# Side-chain swaps in a nanobody against a NIPSNAP domain protein

The target is a NIPSNAP domain-containing protein from Sphingomonadaceae, and the sequence may cover just one domain of it.

Target sequence: MIVEERNYSFAPADIGPFLAIYEKEGVHIAKRVLGNLLGYFRTEIGPDLNEIVHLWGFEDLNDRAVRRQALWADPEWRAFAARCPSPVRQRNRLLMPTAWSPIR

Starting binder, a 125-residue nanobody (VHH): QVQLVESGGGSVQAGGSLRLSCAASGYIDDDLTFGWFRQAPGKEREGVAALPLFSGSTYYADSVKGRFTVSLDNAKNTVYLQMNSLKPEDTALYYCAAEFMVLTGALDPEKYIYWGQGTQVTVSA

Predicted complex (target, then binder):
Amino acid sequence: MIVEERNYSFAPADIGPFLAIYEKEGVHIAKRVLGNLLGYFRTEIGPDLNEIVHLWGFEDLNDRAVRRQALWADPEWRAFAARCPSPVRQRNRLLMPTAWSPIR
Amino acid sequence: QVQLVESGGGSVQAGGSLRLSCAASGYIDDDLTFGWFRQAPGKEREGVAALPLFSGSTYYADSVKGRFTVSLDNAKNTVYLQMNSLKPEDTALYYCAAEFMVLTGALDPEKYIYWGQGTQVTVSA
Repeated sequence: MIVEERNYSFAPADIGPFLAIYEKEGVHIAKRVLGNLLGYFRTEIGPDLNEIVHLWGFEDLNDRAVRRQALWADPEWRAFAARCPSPVRQRNRLLMPTAWSPIR
Repeated sequence: QVQLVESGGGSVQAGGSLRLSCAASGYIDDDLTFGWFRQAPGKEREGVAALPLFSGSTYYADSVKGRFTVSLDNAKNTVYLQMNSLKPEDTALYYCAAEFMVLTGALDPEKYIYWGQGTQVTVSA
């Protein structure tokens, strides 16, 4: 399994509305299409309190490519994305679990 | 929603250089592919260069390979097309385009749904 960590930074006025519409409309689409939500977090203490961090598991890079293409081909997802507040910055990294990781 | 605004077009003599800019805003995600396209009068829109962010690869039409370079400034969410050794046949309206998860046909304009207004490039002999 590979793990994708995604980091979204928002303007202060936008993070609340984003999380609200994601909870109501986005999360069920993302879970169905991407298949393996490992965690979804808001920064409580840190250098950027308006940052979210979410983690997704995939079998490999090909599995990630197919599933993310399917996500953006989903008309419900596109409609949801069109209504979302936009992050001011997005970053990601792909991670390999260690042998002792409980997520592996 | 992704918004794209091109700039940097103009007139130049053959052999000259221009750099086009495409400022991207809205929902910017590493799943995006950015493409540069061009359309000369009376011709179909054709792919020039593409940059899928998720792979970091670059793609070029054979007619521009070695002369044009596509790049990204992450800090500014701006895609550039550096055009060197320009020829009169490079004269066209140049467009920036974007779409999520373009896995094949990165130079195919039918794969893209977000488009800029275009910037004119004119290369005189």

The site on the target spans helices (including F18, R64, R68, W72 and R78), strands (including E4, R6, Q90 and L94) and the loop from C84 to P87. Numbering runs sequentially along each chain and follows no antibody scheme. All structures and binding outcomes here are computed predictions, and none is measured in an assay.

## Y27L

Carrying Y27L in CDR1, the predicted complex appears about as stable as the running best, the starting binder. The tyrosine rests against target W72 and makes a backbone hydrogen bond to target S86. Leucine loses that bond but keeps W72 and reaches target A81, so a smaller hydrophobic side chain seems adequate in this pose. Y27 stays.

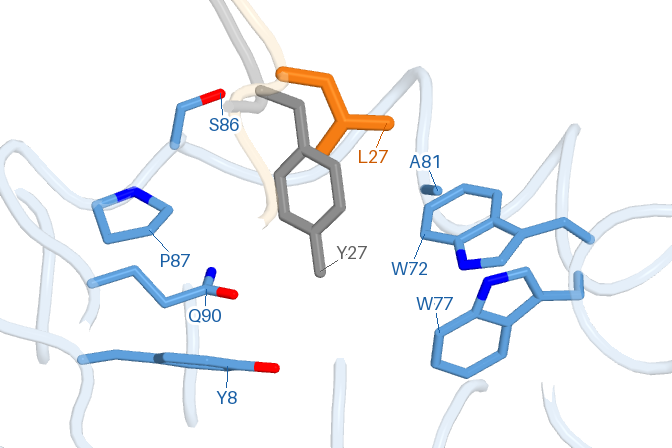
Y27L near target W72, A81 and S86, with the old side chain gray, the new one orange and target residues blue. Dashes in these pictures mark polar contacts in a single prediction; the text counts only contacts that most of the models share.

## D29W

Introduced into CDR1, D29W is a predicted improvement for binding. The aspartate forms a salt bridge with target R6 and touches Q90, whereas tryptophan settles against target Y8, F18, W72 and P87. Burying a large ring among these mostly aromatic residues probably outweighs the lost salt bridge. This mutant becomes the running best.

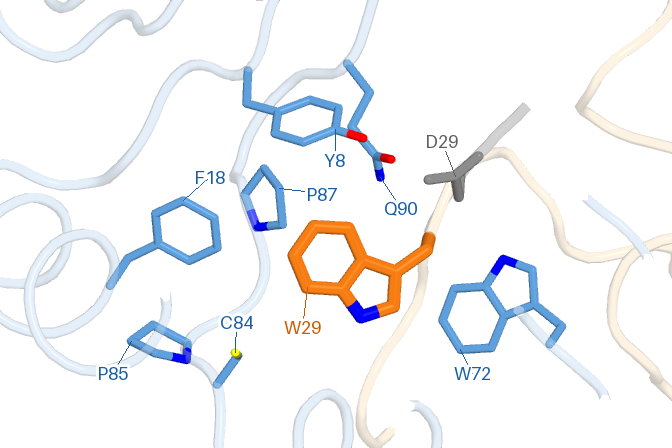
D29W among target Y8, F18, W72 and P87.

## D31I, M101Y and L103V

D31I in CDR1, with M101Y and L103V in CDR3, greatly weakens predicted binding. The mutant has no reliable placement on the target, so only the old contacts can be read. Binder D31 pairs with target R6 and R68 and hydrogen-bonds to W72, which an isoleucine side chain cannot do. Binder M101 and L103 lie along the target helix around Q69. Any of the swaps could be responsible, and none is kept.

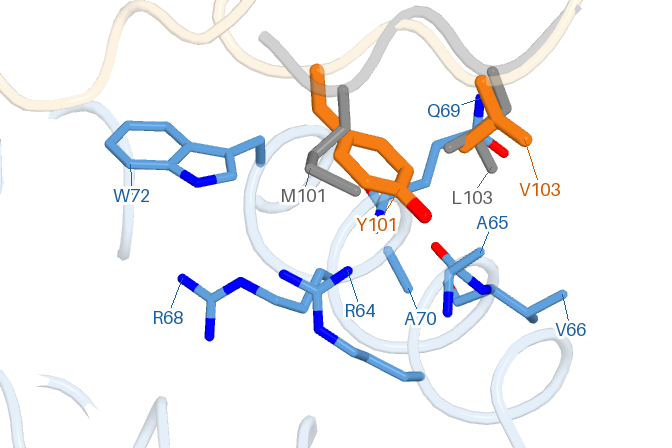
M101Y and L103V laid onto the earlier design's pose, beside target A65, R68, Q69 and W72.

## L53V, G56R and F100Y

My guess from the prediction is that L53V, G56R and F100Y together strengthen binding. CDR2 positions 53 and 56 make no lasting target contact before or after, and either ring at CDR3 position 100 leans on target W72.

The pose shifts, however. Binder Y27 gains target F18 and a backbone hydrogen bond to Q90, binder I28 meets target W72, and binder W29 leaves target Y8 and F18. The rearrangement may explain the gain, but no single swap can be credited. All three enter the running best.

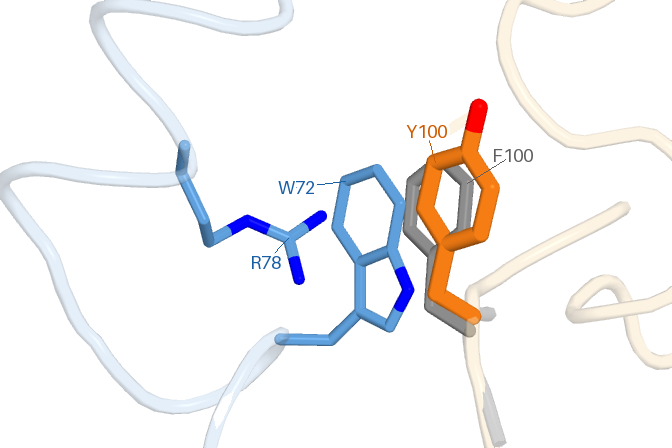
F100Y beside target W72 and R78.

## W29D

The binder with W29D, a CDR1 reversion, is a weaker predicted hit than the running best. In the shifted pose, W29 holds target Q90 only through a backbone hydrogen bond. Aspartate restores the salt bridge to target R6, but binder Y27 loses target F18 and Q90, and binder I28 loses target W72. Tryptophan may now help by positioning its neighbours, and it stays.

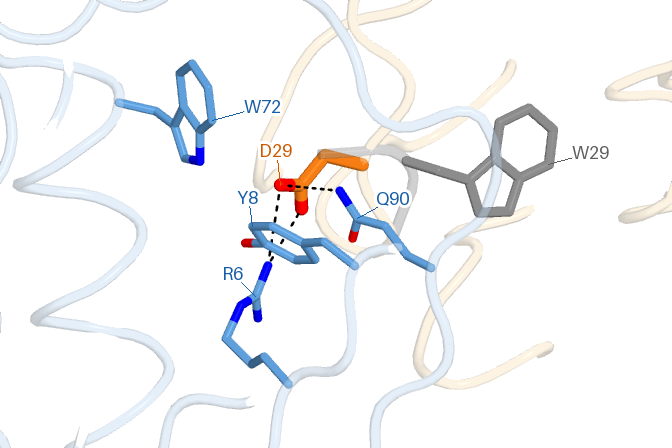
W29D near target R6, Y8, W72 and Q90.

## Y27E, D30E and F54Y

Carrying Y27E, D30E and F54Y, the modelled complex appears less stable than the running best. Binder Y27 sits in a hydrophobic pocket of target F18, W77, A81, C84 and P87, while glutamate only skims that region. The longer E30 trades a salt bridge with target R6 for contacts with Q90 and N92. In CDR2, F54 lies against target R64 and L94, but Y54 just grazes R64. Each loss could contribute, and the swaps are dropped.

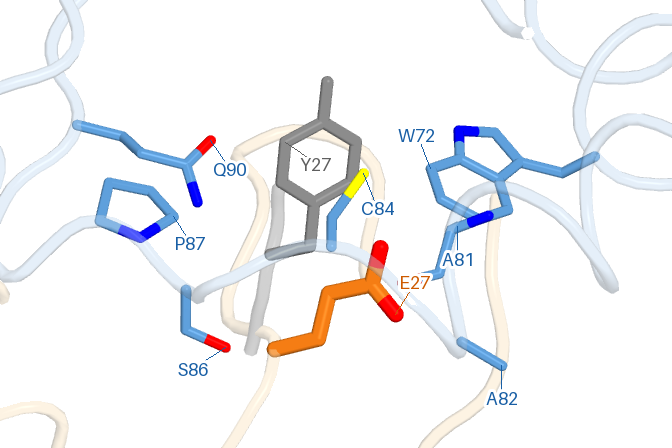
Y27E near target W72, A81, C84 and S86.

## Y114F

Introduced into CDR3, Y114F is a neutral change for predicted binding. The tyrosine only brushes target R78, and phenylalanine makes no persistent contact, so there seems little to lose. Y114 stays.

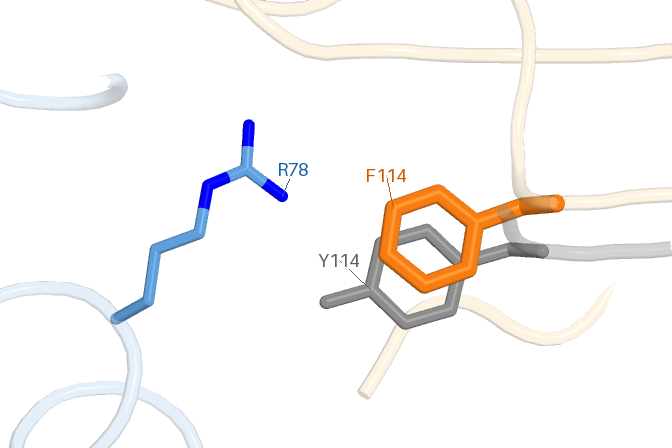
Y114F beside target R78.

## G26A

The small CDR1 swap G26A strengthens predicted binding. Glycine sits loosely near target S86, P87 and Q90. Alanine makes a backbone hydrogen bond to S86, and the neighbouring binder Y27 adds target F80. Alanine restricts backbone motion, which may steady the loop in its bound shape. This mutant becomes the running best.

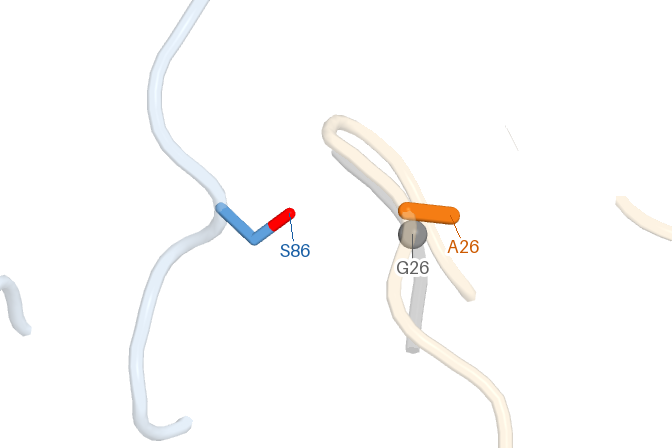
G26A beside target S86.

## F54R

Going by the prediction, my guess is that F54R in CDR2 weakens binding sharply. Arginine gains a salt bridge with target E4, but gives up L94 and brings its positive charge close to target R64. Binder D30 and M101 also lose hydrogen bonds to target N92 and Q69, respectively. Repulsion and lost hydrophobic contact probably outweigh the new pairing, and F54 stays.

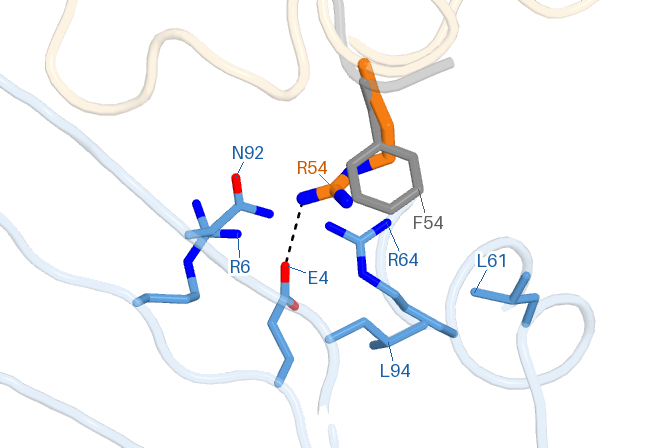
F54R among target E4, R64 and L94.

## F54Y, E99Q and Y100F

The binder with F54Y, E99Q and Y100F is a far weaker predicted hit than the running best. No dependable pose emerges. The swaps alter the binder rings that meet target L94 and W72, and remove the charge that pairs binder E99 with target R78. Their effects cannot be separated, and none is kept.

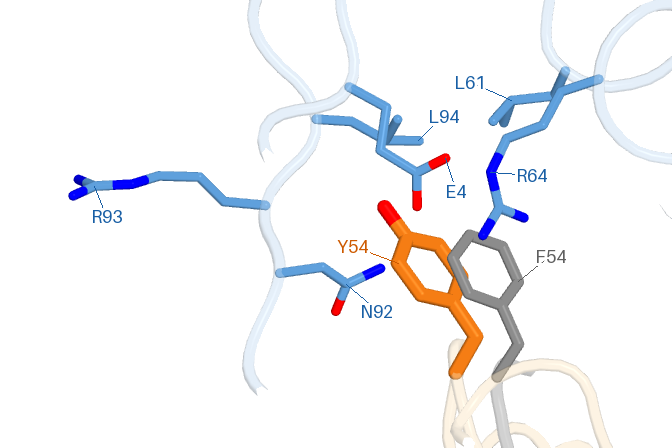
F54Y near target L61, R64, N92 and L94.

## Y27Q, D30A and F54W

Carrying Y27Q, D30A and F54W, the computed complex appears much less stable than the running best. Binder Q27 keeps the backbone bond to target Q90 but leaves F18, W77, F80 and A81. Binder A30 cannot make the aspartate's salt bridges with target R6 and R64, and the bulkier W54 loses target L94 and hardly reaches R64. Hydrophobic and charged contacts go together, and the mutant is dropped.

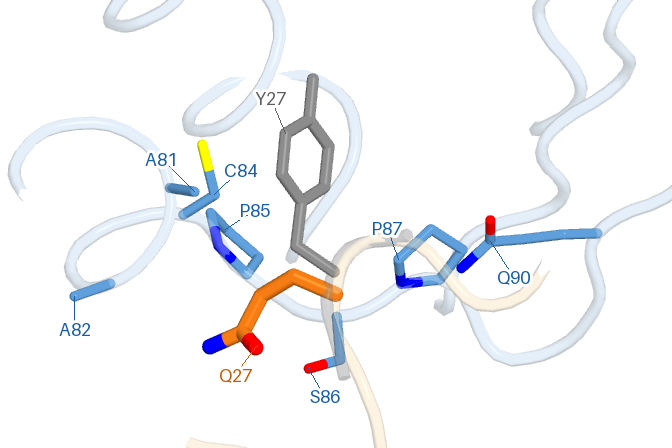
Y27Q near target A81, C84, S86 and Q90.

## Y27K, Y100P and L103R

Introduced together, Y27K, Y100P and L103R are a major setback for predicted binding. The mutant finds no trustworthy pose. Lysine offers a charge to the hydrophobic pocket, proline removes a ring from target W72, and arginine adds positive charge near a target helix already rich in it. These are plausible but unseparated causes, and the running best is unchanged.

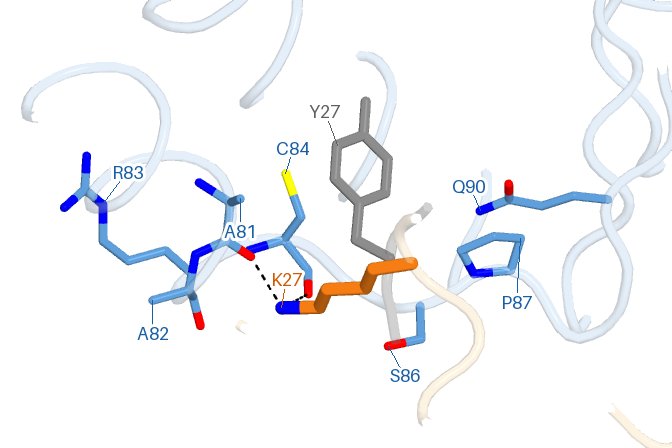
Y27K near target A81, C84, S86 and Q90.

## Y114F on the A26 background

The CDR3 swap Y114F leaves predicted binding about as it is. Here the tyrosine hydrogen-bonds to target R78, while phenylalanine, lacking the hydroxyl, makes only faint contact. That bond appears to be worth little. Y114 stays.

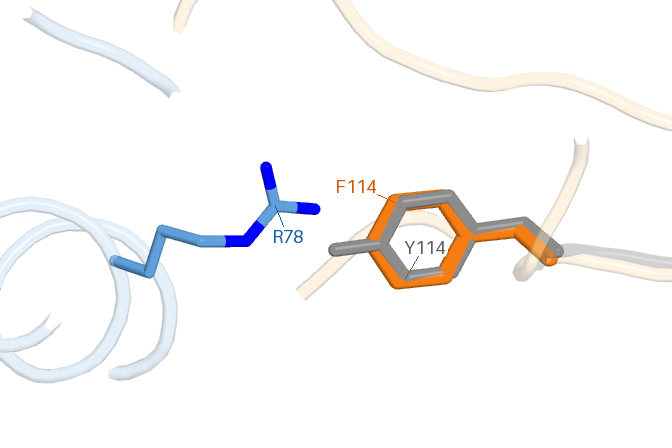
Y114F next to target R78.

## F54Y

My reading of the prediction is that F54Y on its own weakens binding. Tyrosine keeps target R64 but loses L94. The added hydroxyl may not fit, or may be too polar beside the leucine. F54 stays.

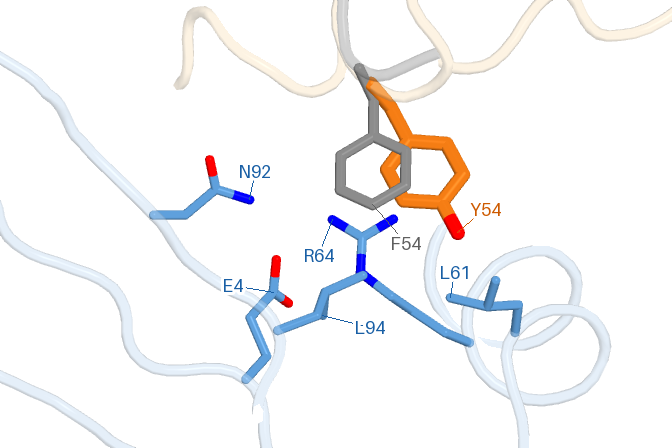
F54Y beside target R64 and L94.

## F54M

The binder with F54M is a weaker predicted hit than the running best. Methionine keeps target R64 and L94 and adds N92, while binder framework residue Q1 slips off target A82. These contacts do not readily explain the decline, though a flexible chain may suit the spot less well than a rigid, flat ring. F54 stays.

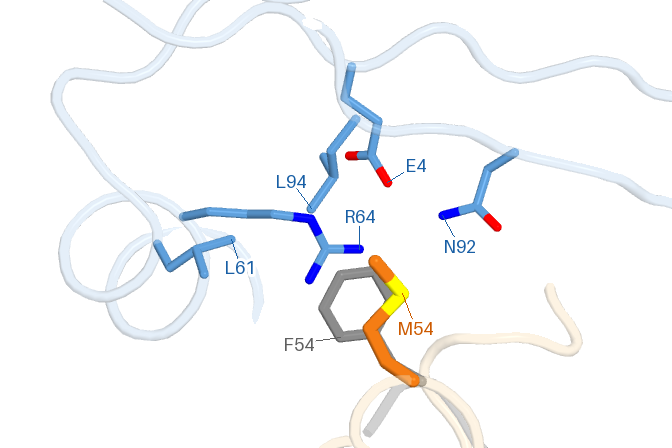
F54M among target R64, N92 and L94.

## I28V, F54I and Y100P

Carrying I28V, F54I and Y100P, the predicted complex appears far less stable than the running best. Binder V28 and P100 still touch target W72, though with smaller side chains. The branched I54 loses target L94 and only grazes R64 and N92, and binder D30 loses its salt bridge to target R64. Position 54 is a suspect given its single swaps, but the others may contribute. None is kept.

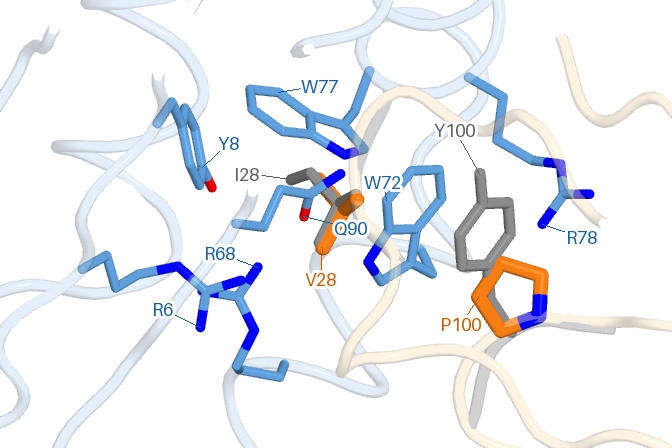
I28V and Y100P near target R68, W72 and W77.

## Y27Q, I113V and Y114S

Introduced together, Y27Q, I113V and Y114S are a large setback for predicted binding. Binder Q27 abandons the hydrophobic pocket for target S86, and binder A26 loses its backbone bond there. In CDR3, position 113 stays marginal to target R78, and S114 loses the hydrogen bond to it. The emptied pocket is the likeliest cause, although it is not isolated. The mutant is dropped.

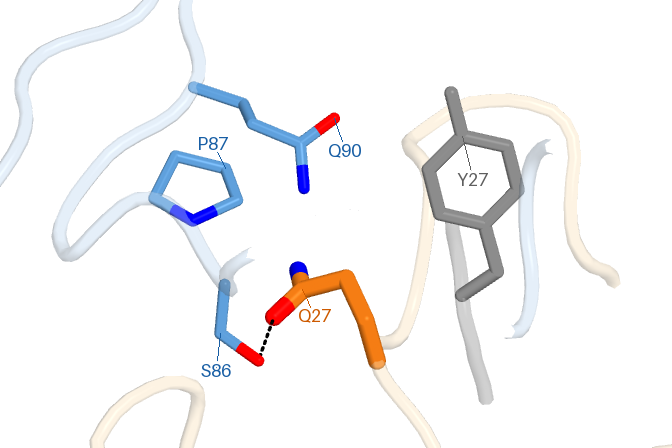
Y27Q with the old binder laid onto the new pose, beside target S86, P87 and Q90.

## D30W

The CDR1 swap D30W greatly weakens predicted binding. Aspartate forms salt bridges with target R6 and R64 and a hydrogen bond to N92, despite lying near the like-charged E4. Tryptophan instead lies along target Q90, R91 and N92 and hydrogen-bonds to the Q90 backbone, which apparently cannot replace the charge pairing. D30 stays.

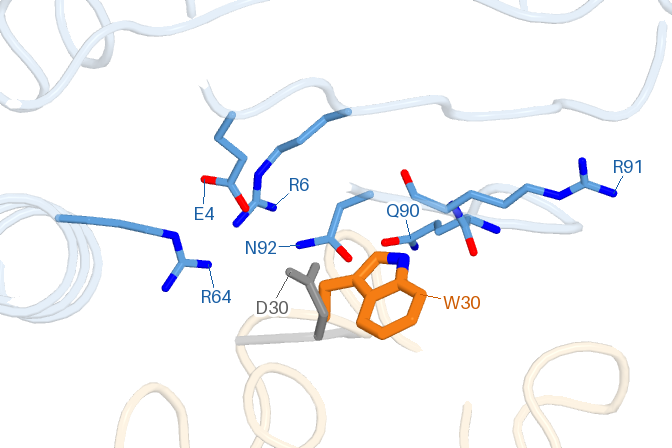
D30W among target R6, R64, Q90 and N92.

## The overall best design

The best design carries G26A, D29W, L53V, G56R and F100Y. Its predicted binding is far better than the starting binder's, and its modelled interface is moderately confident.

Final sequence: QVQLVESGGGSVQAGGSLRLSCAASAYIWDDLTFGWFRQAPGKEREGVAALPVFSRSTYYADSVKGRFTVSLDNAKNTVYLQMNSLKPEDTALYYCAAEYMVLTGALDPEKYIYWGQGTQVTVSA

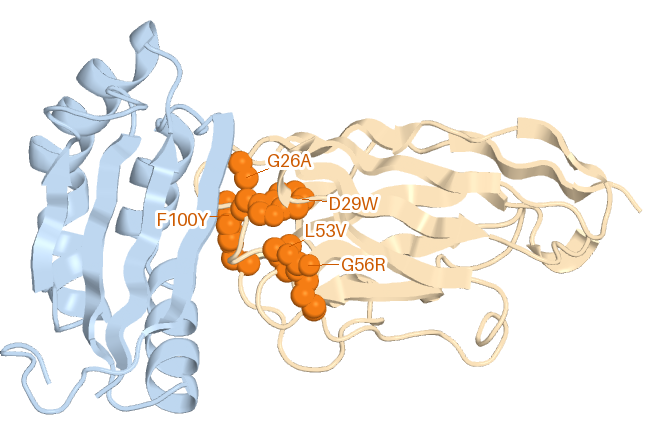
The final complex, with the target pale blue, the binder pale orange and side chains that differ from the start as orange spheres.

## What this target wants from a binder

The predictions favor an interface led by CDR1. Alanine at binder position 26 and tryptophan at 29 each help on their own, probably by arranging the loop along target S86 and Q90. Position 27 suits a hydrophobic side chain, with tyrosine filling the pocket of target F18, W77, F80, A81 and C84. Leucine is tolerated there only as tested in the starting pose. Position 30 favors aspartate, between target R6 and R64.

In CDR2, the predictions favor phenylalanine at 54, against target R64 and L94, over tyrosine, methionine or arginine. Binder I28, D31 and Y100 surround target W72, binder M101 lies along the helix at target Q69, and binder E99 pairs with target R78. These are changed only in combinations, so their individual worth is uncertain. The hydroxyl of binder Y114 appears dispensable.

The predictions argue against positive charge at 54 and a bulky ring in place of the acid at 30. They also disfavor polar or charged residues at 27 and proline at 100, though that evidence comes only from combined swaps.